The starting design was a 74-residue minibinder that set two helices against a DUF4224 domain-containing protein from Xanthomonadaceae. Every structure and outcome described here was computed, and none was measured.

Target sequence: MSGEVLTFEDLRRLCAPIGPSPRTATVVRWANDQGIRYKYDGRGGIWTTLDALNAALGLQQHNDIEMDTEQELM

Starting binder: SRNAELKEEIADLANFITDLSQIIAGGIRSRRSLARTGGASDAELASMQQDIDEHKALKKETVSRRKAKMKALQ

Computed backbone of the complex, before any changes:
Amino acid sequence: MSGEVLTFEDLRRLCAPIGPSPRTATVVRWANDQGIRYKYDGRGGIWTTLDALNAALGLQQHNDIEMDTEQELM
Amino acid sequence: SRNAELKEEIADLANFITDLSQIIAGGIRSRRSLARTGGASDAELASMQQDIDEHKALKKETVSRRKAKMKALQ
């Protein structure tokens, strides 16, 4: 499974898709409030992955884990 | 339970404080490096300093929020 990277500029656009670009701290606070897990870029910003964004939205990929669930009571 | 919810919130705030500390440190290092090497204009350095200051303010706010929740837990 590939993890597409969402850069700080990607997060900025998601935070404010219309109008003036938000300041860095606004984007960071927004990402935290959304529950988006992220990593530091070492230069005063952050980055994340598409998977982390989907997880914050409550969207998770299903895989063979469903097979284990059917066996849990066995 | 209410206490379990408070503990989770306190832990989330503590994690965010750590994140902000790393973001601030990275911003300071980056701005210092660019200023020393001449890699950024005065306007860019000022904008970087504003970002650092805003993250510091957000950290101070987050520390205060965690402190208030710790008091509520006790």
């Amino acid at each position: 499974m590939s993890g597409e990277v969402l850069t700080f500029e990607d997060l900025r656009r998601l935070c404010a898709p219309i109008g003036p670009s938000p300041r860095t701290a606004t984007v960071v606070r927004w990402a935290n409030d959304q529950g988006i897990r992220y990593k530091y870029d070492g230069r005063g910003g952050i980055w994340t992955t598409l998977d982390a964004l989907n997880a914050a939205l409550g969207l998770q990929q299903h895989n063979d884990i469903e097979m284990d669930t059917e066996q849990e009571l066995m | 339970s209410r206490n379990a919810e408070l503990k989770e919130e306190i832990a989330d705030l503590a994690n965010f404080i750590t994140d902000l500390s790393q973001i601030i440190a990275g911003g300071i290092r980056s701005r210092r490096s660019l200023a020393r090497t001449g890699g950024a204009s005065d306007a860019e350095l000022a904008s970087m300093q504003q970002d650092i200051d805003e993250h510091k303010a957000l950290k101070k706010e987050t520390v205060s929020r965690r402190k208030a929740k710790m008091k509520a837990l006790q």

On the binder's first helix, F16 rested against the target's helical residues V28 and N32. Binder D19 hydrogen-bonded to the target's loop tyrosines Y38 and Y40, and Q22 leaned on Y40. Further along, binder I23 met target V28, G44 and I46, while S30 lay against target R43.

From the second helix, S47, Q50, D51 and E54 gathered around target R23, and H55 covered target T24, A25 and V28. Binder L58 and E61 engaged target R29, with the binder's like-charged R65 nearby. Each variant was compared with the incumbent, the best design up to that point.

The first mutation, E8R, left predicted binding essentially unchanged. Neither glutamate nor arginine at this first-helix position made a lasting contact with the target, which probably explains why reversing the charge mattered so little. The starting design remained the incumbent.

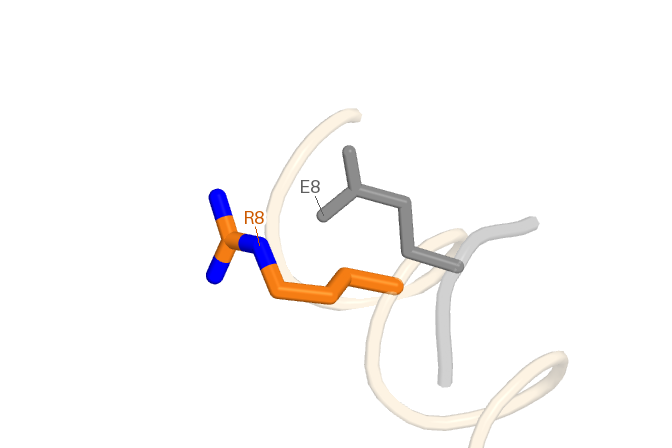
E8R, with the old side chain in gray and the new in orange; target residues, blue in close-ups, are too distant to appear here. Here and below, any dashes link polar atoms that lie close in one sampled model; the discussion ignores those that don't recur across predictions.

Q22H was predicted to improve binding. Glutamine had only rested against target Y40, whereas histidine kept that contact and added a hydrogen bond to it. A fairly rigid ring with polar nitrogens can offer a tyrosine both a flat surface and a bonding partner, a plausible source of the gain. This variant became the incumbent.

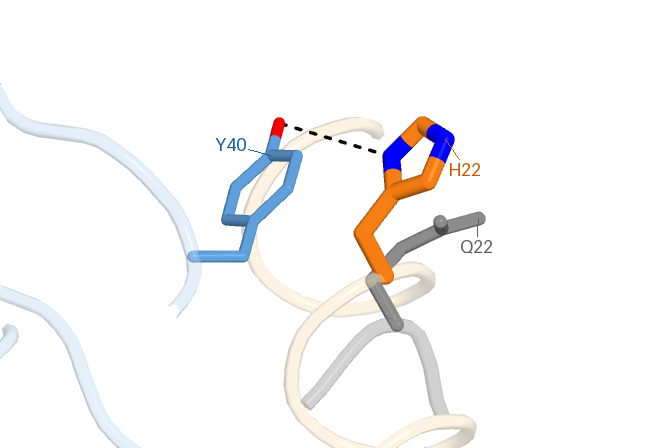
Q22H beside target Y40.

Added to the Q22H design, E8R was predicted to be tolerated but brought no advantage. Position 8 again had no stable partner. Elsewhere, binder Q50 picked up a contact with target R23, to no evident effect, and the mutation was dropped.

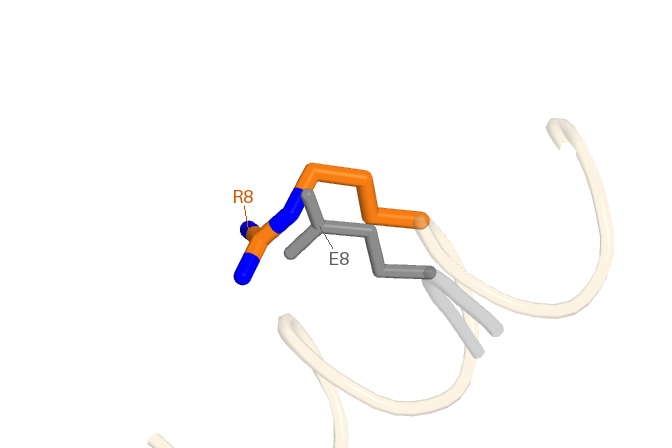
E8R in the Q22H background, with no target residue near enough to show.

With H55N, computed binding went down sharply. Histidine had reached from the second helix across target T24, A25 and V28, but the asparagine variant could not be placed reliably on the target. A small, strongly polar amide may cover this largely nonpolar patch poorly. H55 stayed.

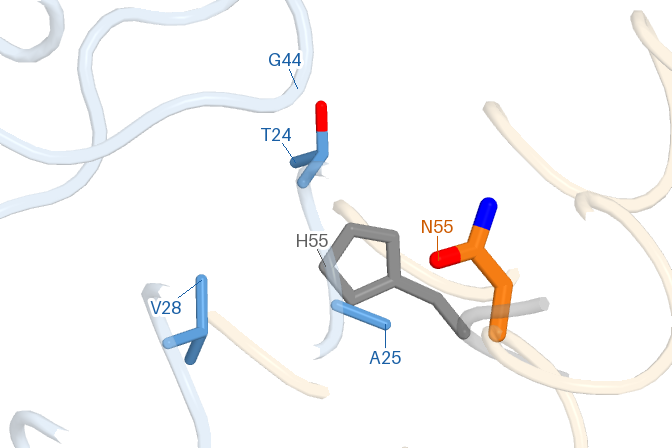
H55N with target T24, A25, V28 and G44.

H55W was predicted to impair binding severely. Here too, the fit against target T24, A25 and V28 gave way to an uncertain binding arrangement. Tryptophan has ample nonpolar surface, so its bulk was the likelier problem, suggesting that room against the target helix was limited. The incumbent held.

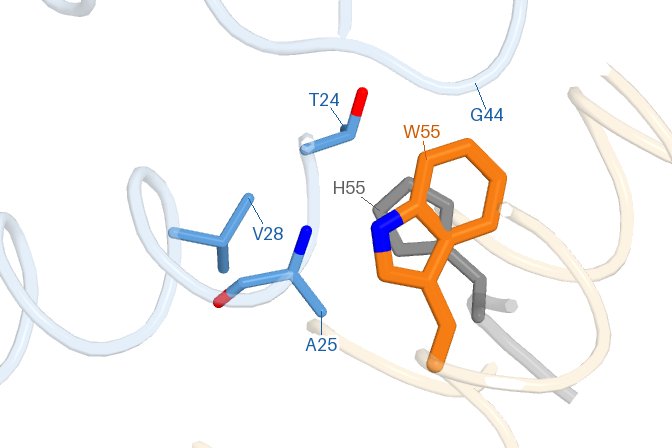
H55W with target T24, A25, V28 and G44.

Predicted affinity rose with S30Y. Both serine and tyrosine at this first-helix position lay against R43 in a target loop, so the partner was the same. An aromatic ring offers arginine a much broader surface and can interact favorably with its positive charge, which may account for the difference. The incumbent now carried Q22H/S30Y.

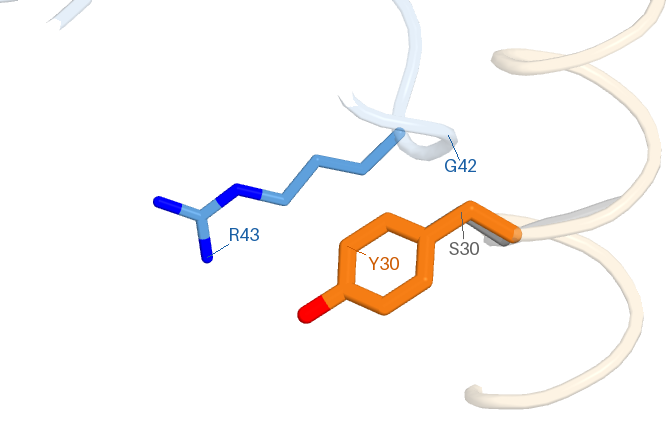
S30Y next to target G42 and R43.

In this new background, E8R left computed binding about where it was. Neither side chain engaged the target steadily, consistent with a position outside the interface, and E8 was retained.

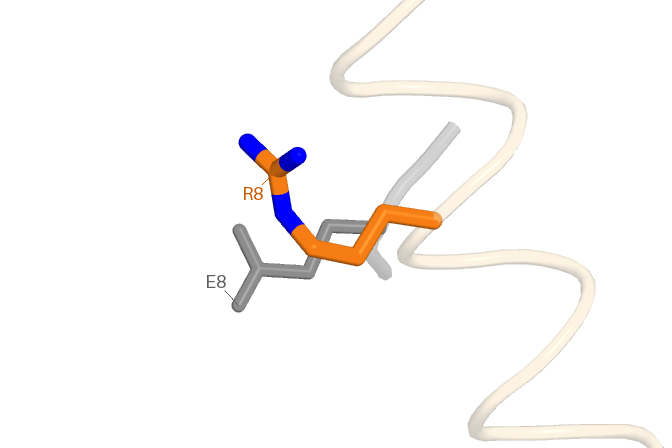
E8R in the Q22H/S30Y background, with no target residue within drawing range.

F16N was predicted to be highly damaging. Phenylalanine had covered target V28 and N32, whereas asparagine lay against target Y40 in a shifted complex. Binder D12 gained a salt bridge to target R37, and binder L20 and L58 met target Y40 and A25, respectively. However, binder D19 lost its hydrogen bonds to both tyrosines and its packing against Y38. The phenyl ring probably helped hold the first helix where D19 could make those bonds, and it was kept.

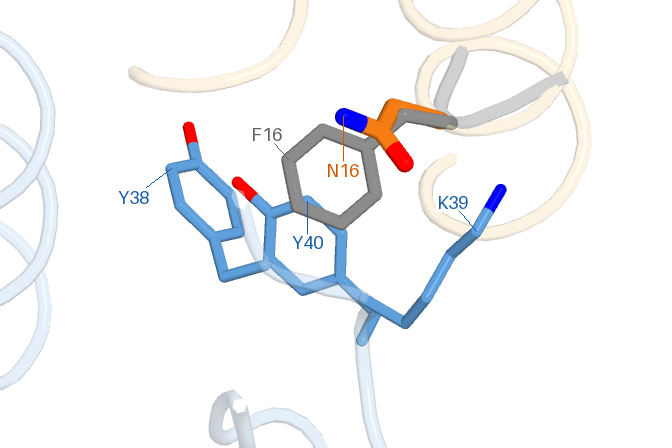
F16N near target Y38, K39 and Y40, with the old binder superimposed on the new pose.

Predicted affinity also fell steeply with F16G. Lacking a side chain, glycine gave up the contacts with target V28 and N32 and only grazed Y40. The binder moved again, and D19 lost the same interactions. New contacts from binder D12, L20 and S47 to target R37, Y40 and R23, respectively, did not compensate. This supported the reading of F16 as a hydrophobic anchor, and the incumbent stood.

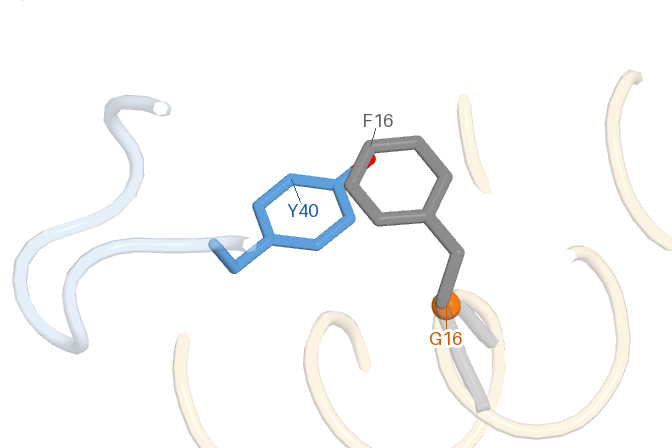
F16G near target Y40, with the old binder overlaid on the new pose.

D19L greatly reduced predicted binding. Leucine still touched target Y38 and Y40 and even reached I46, but it could not form aspartate's hydrogen bonds. Tyrosines carry polar hydroxyl groups, and nonpolar contact apparently could not replace bonding to them. The variant was set aside.

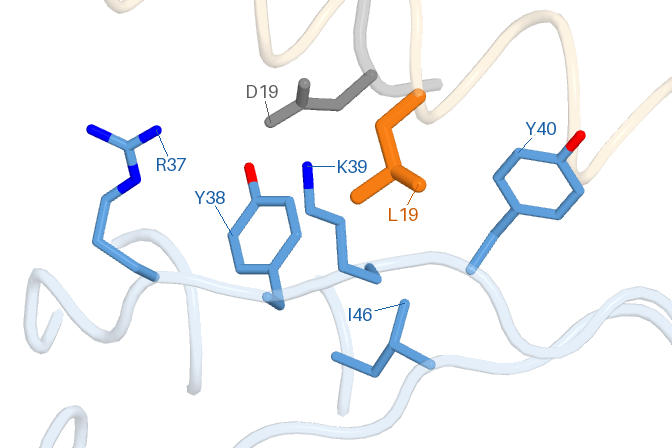
D19L among target R37, Y38, K39, Y40 and I46.

Computed binding went far down with D51H. On the second helix, aspartate had formed a salt bridge with target R23 and a hydrogen bond with T24, while the histidine variant yielded no trustworthy placement. A larger, mostly neutral ring was presumably a poor substitute for a compact negative charge beside arginine. D51 remained.

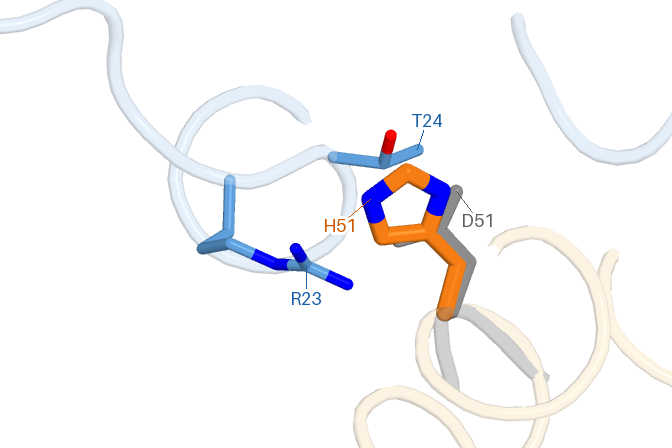
D51H by target R23 and T24, with the variant superimposed on the earlier design's pose.

Y30Q was predicted to impair binding heavily. With the tyrosine that had lain against target R43 removed, the binder's position became uncertain. Loss of the ring cannot be the whole explanation, because the earlier designs had sat on the target with serine here. The contacts did not reveal why glutamine fared so badly, and Y30 was kept.

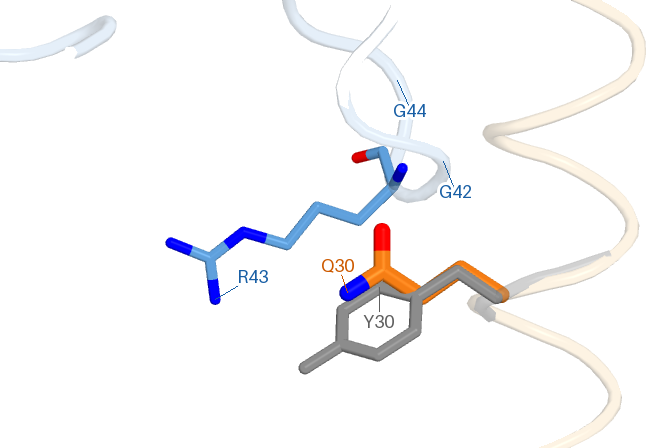
Y30Q by target G42, R43 and G44, with the variant overlaid on the earlier design's pose.

D19Q was predicted to be tolerated, without displacing the incumbent. Glutamine stayed against both target tyrosines and kept the hydrogen bond to Y38, though not the one to Y40. Set beside the leucine result, this suggested that position 19 needed hydrogen-bonding ability more than negative charge.

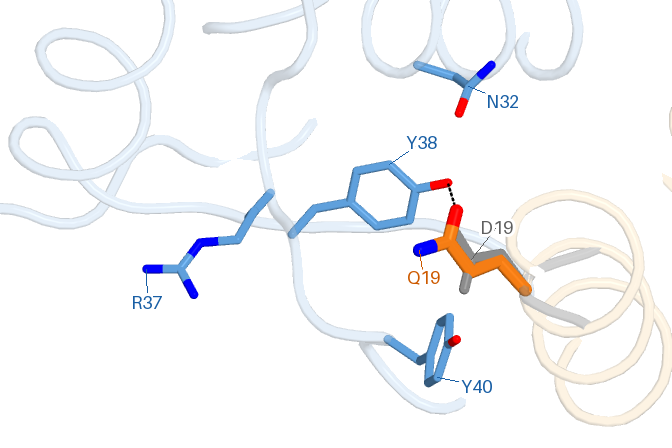
D19Q among target N32, R37, Y38 and Y40.

Predicted binding was about the same after Q50E. Glutamine's packing against target R23 became a salt bridge from glutamate. That arginine already paired with binder D51 and E54, so another acid may have added little once charge crowding and the cost of shedding water were paid for. Q50 stayed.

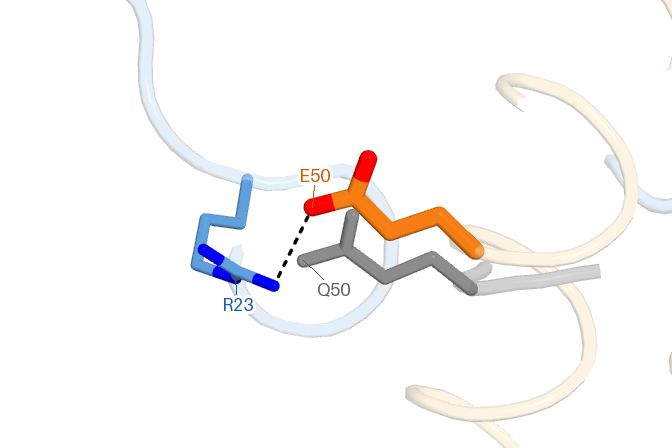
Q50E beside target R23.

H55L was predicted to be advantageous. Leucine covered the same target residues as histidine, T24, A25 and V28, while binder E54 stopped packing against target R23 but kept its salt bridge. A medium-sized hydrophobic side chain probably matched this patch better than histidine, without asparagine's polarity or tryptophan's bulk. H55L joined Q22H/S30Y in the incumbent.

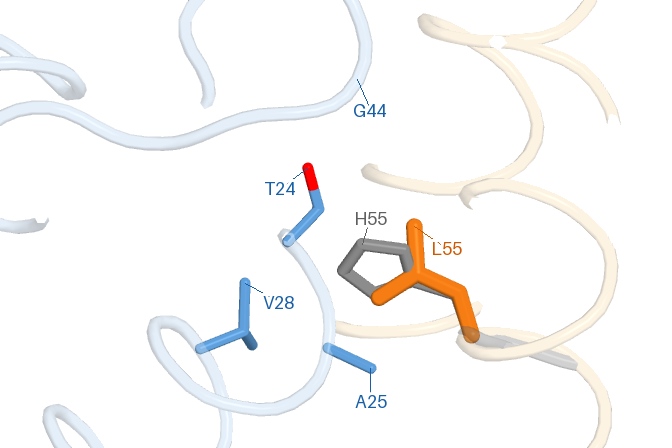
H55L with target T24, A25, V28 and G44, the old binder superimposed on the new pose.

E54D left predicted affinity roughly unchanged and was not adopted. The shorter aspartate lost the salt bridge to target R23 and only brushed R23 and A25. That bridge therefore seemed dispensable, perhaps because binder D51 still supplied the arginine with a countercharge.

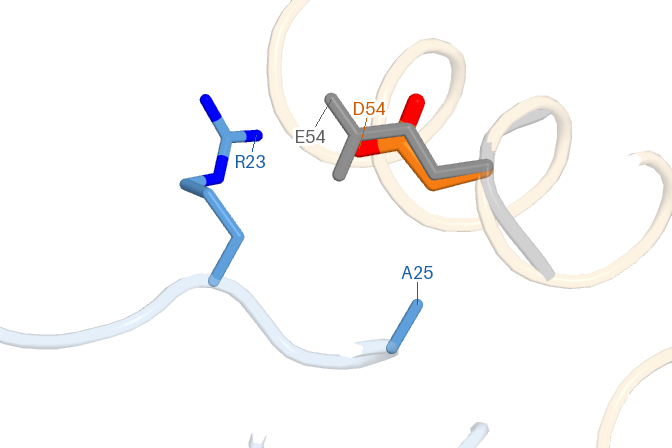
E54D near target R23 and A25.

The best design overall was Q22H/S30Y/H55L, with a confidently modelled interface and predicted binding greatly improved over the start.

Final binder: SRNAELKEEIADLANFITDLSHIIAGGIRYRRSLARTGGASDAELASMQQDIDELKALKKETVSRRKAKMKALQ

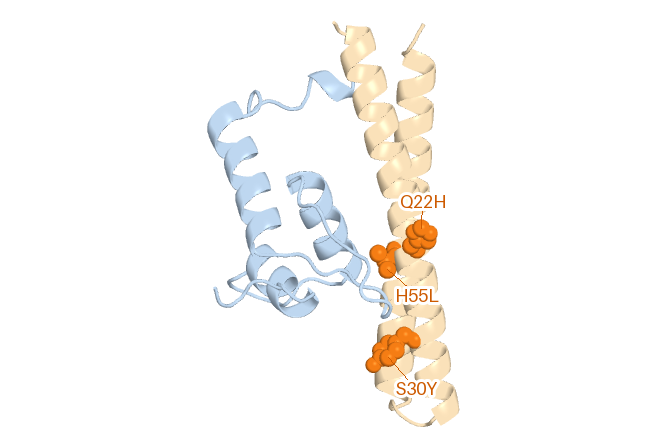
The whole final complex, with the target in pale blue, the binder in pale orange and the side chains changed by Q22H/S30Y/H55L as orange spheres.

Taken together, the predictions favored a binder that covered the target helix around V28 with well-fitted hydrophobic side chains: phenylalanine at 16 and leucine at 55, alongside I23, which was never varied. Facing target Y38 and Y40, they favored a hydrogen-bonding residue at 19, either aspartate or glutamine, and histidine at 22. Target R43 was best served by tyrosine at binder position 30, and target R23 by keeping aspartate at 51. Reversing the charge at 8, adding an acid at 50 or shortening the one at 54 offered no predicted gain. The changes to avoid, by these predictions, were a small or polar residue at 16, a purely nonpolar one at 19, glutamine at 30, histidine at 51, and either a small amide or a very bulky ring at 55.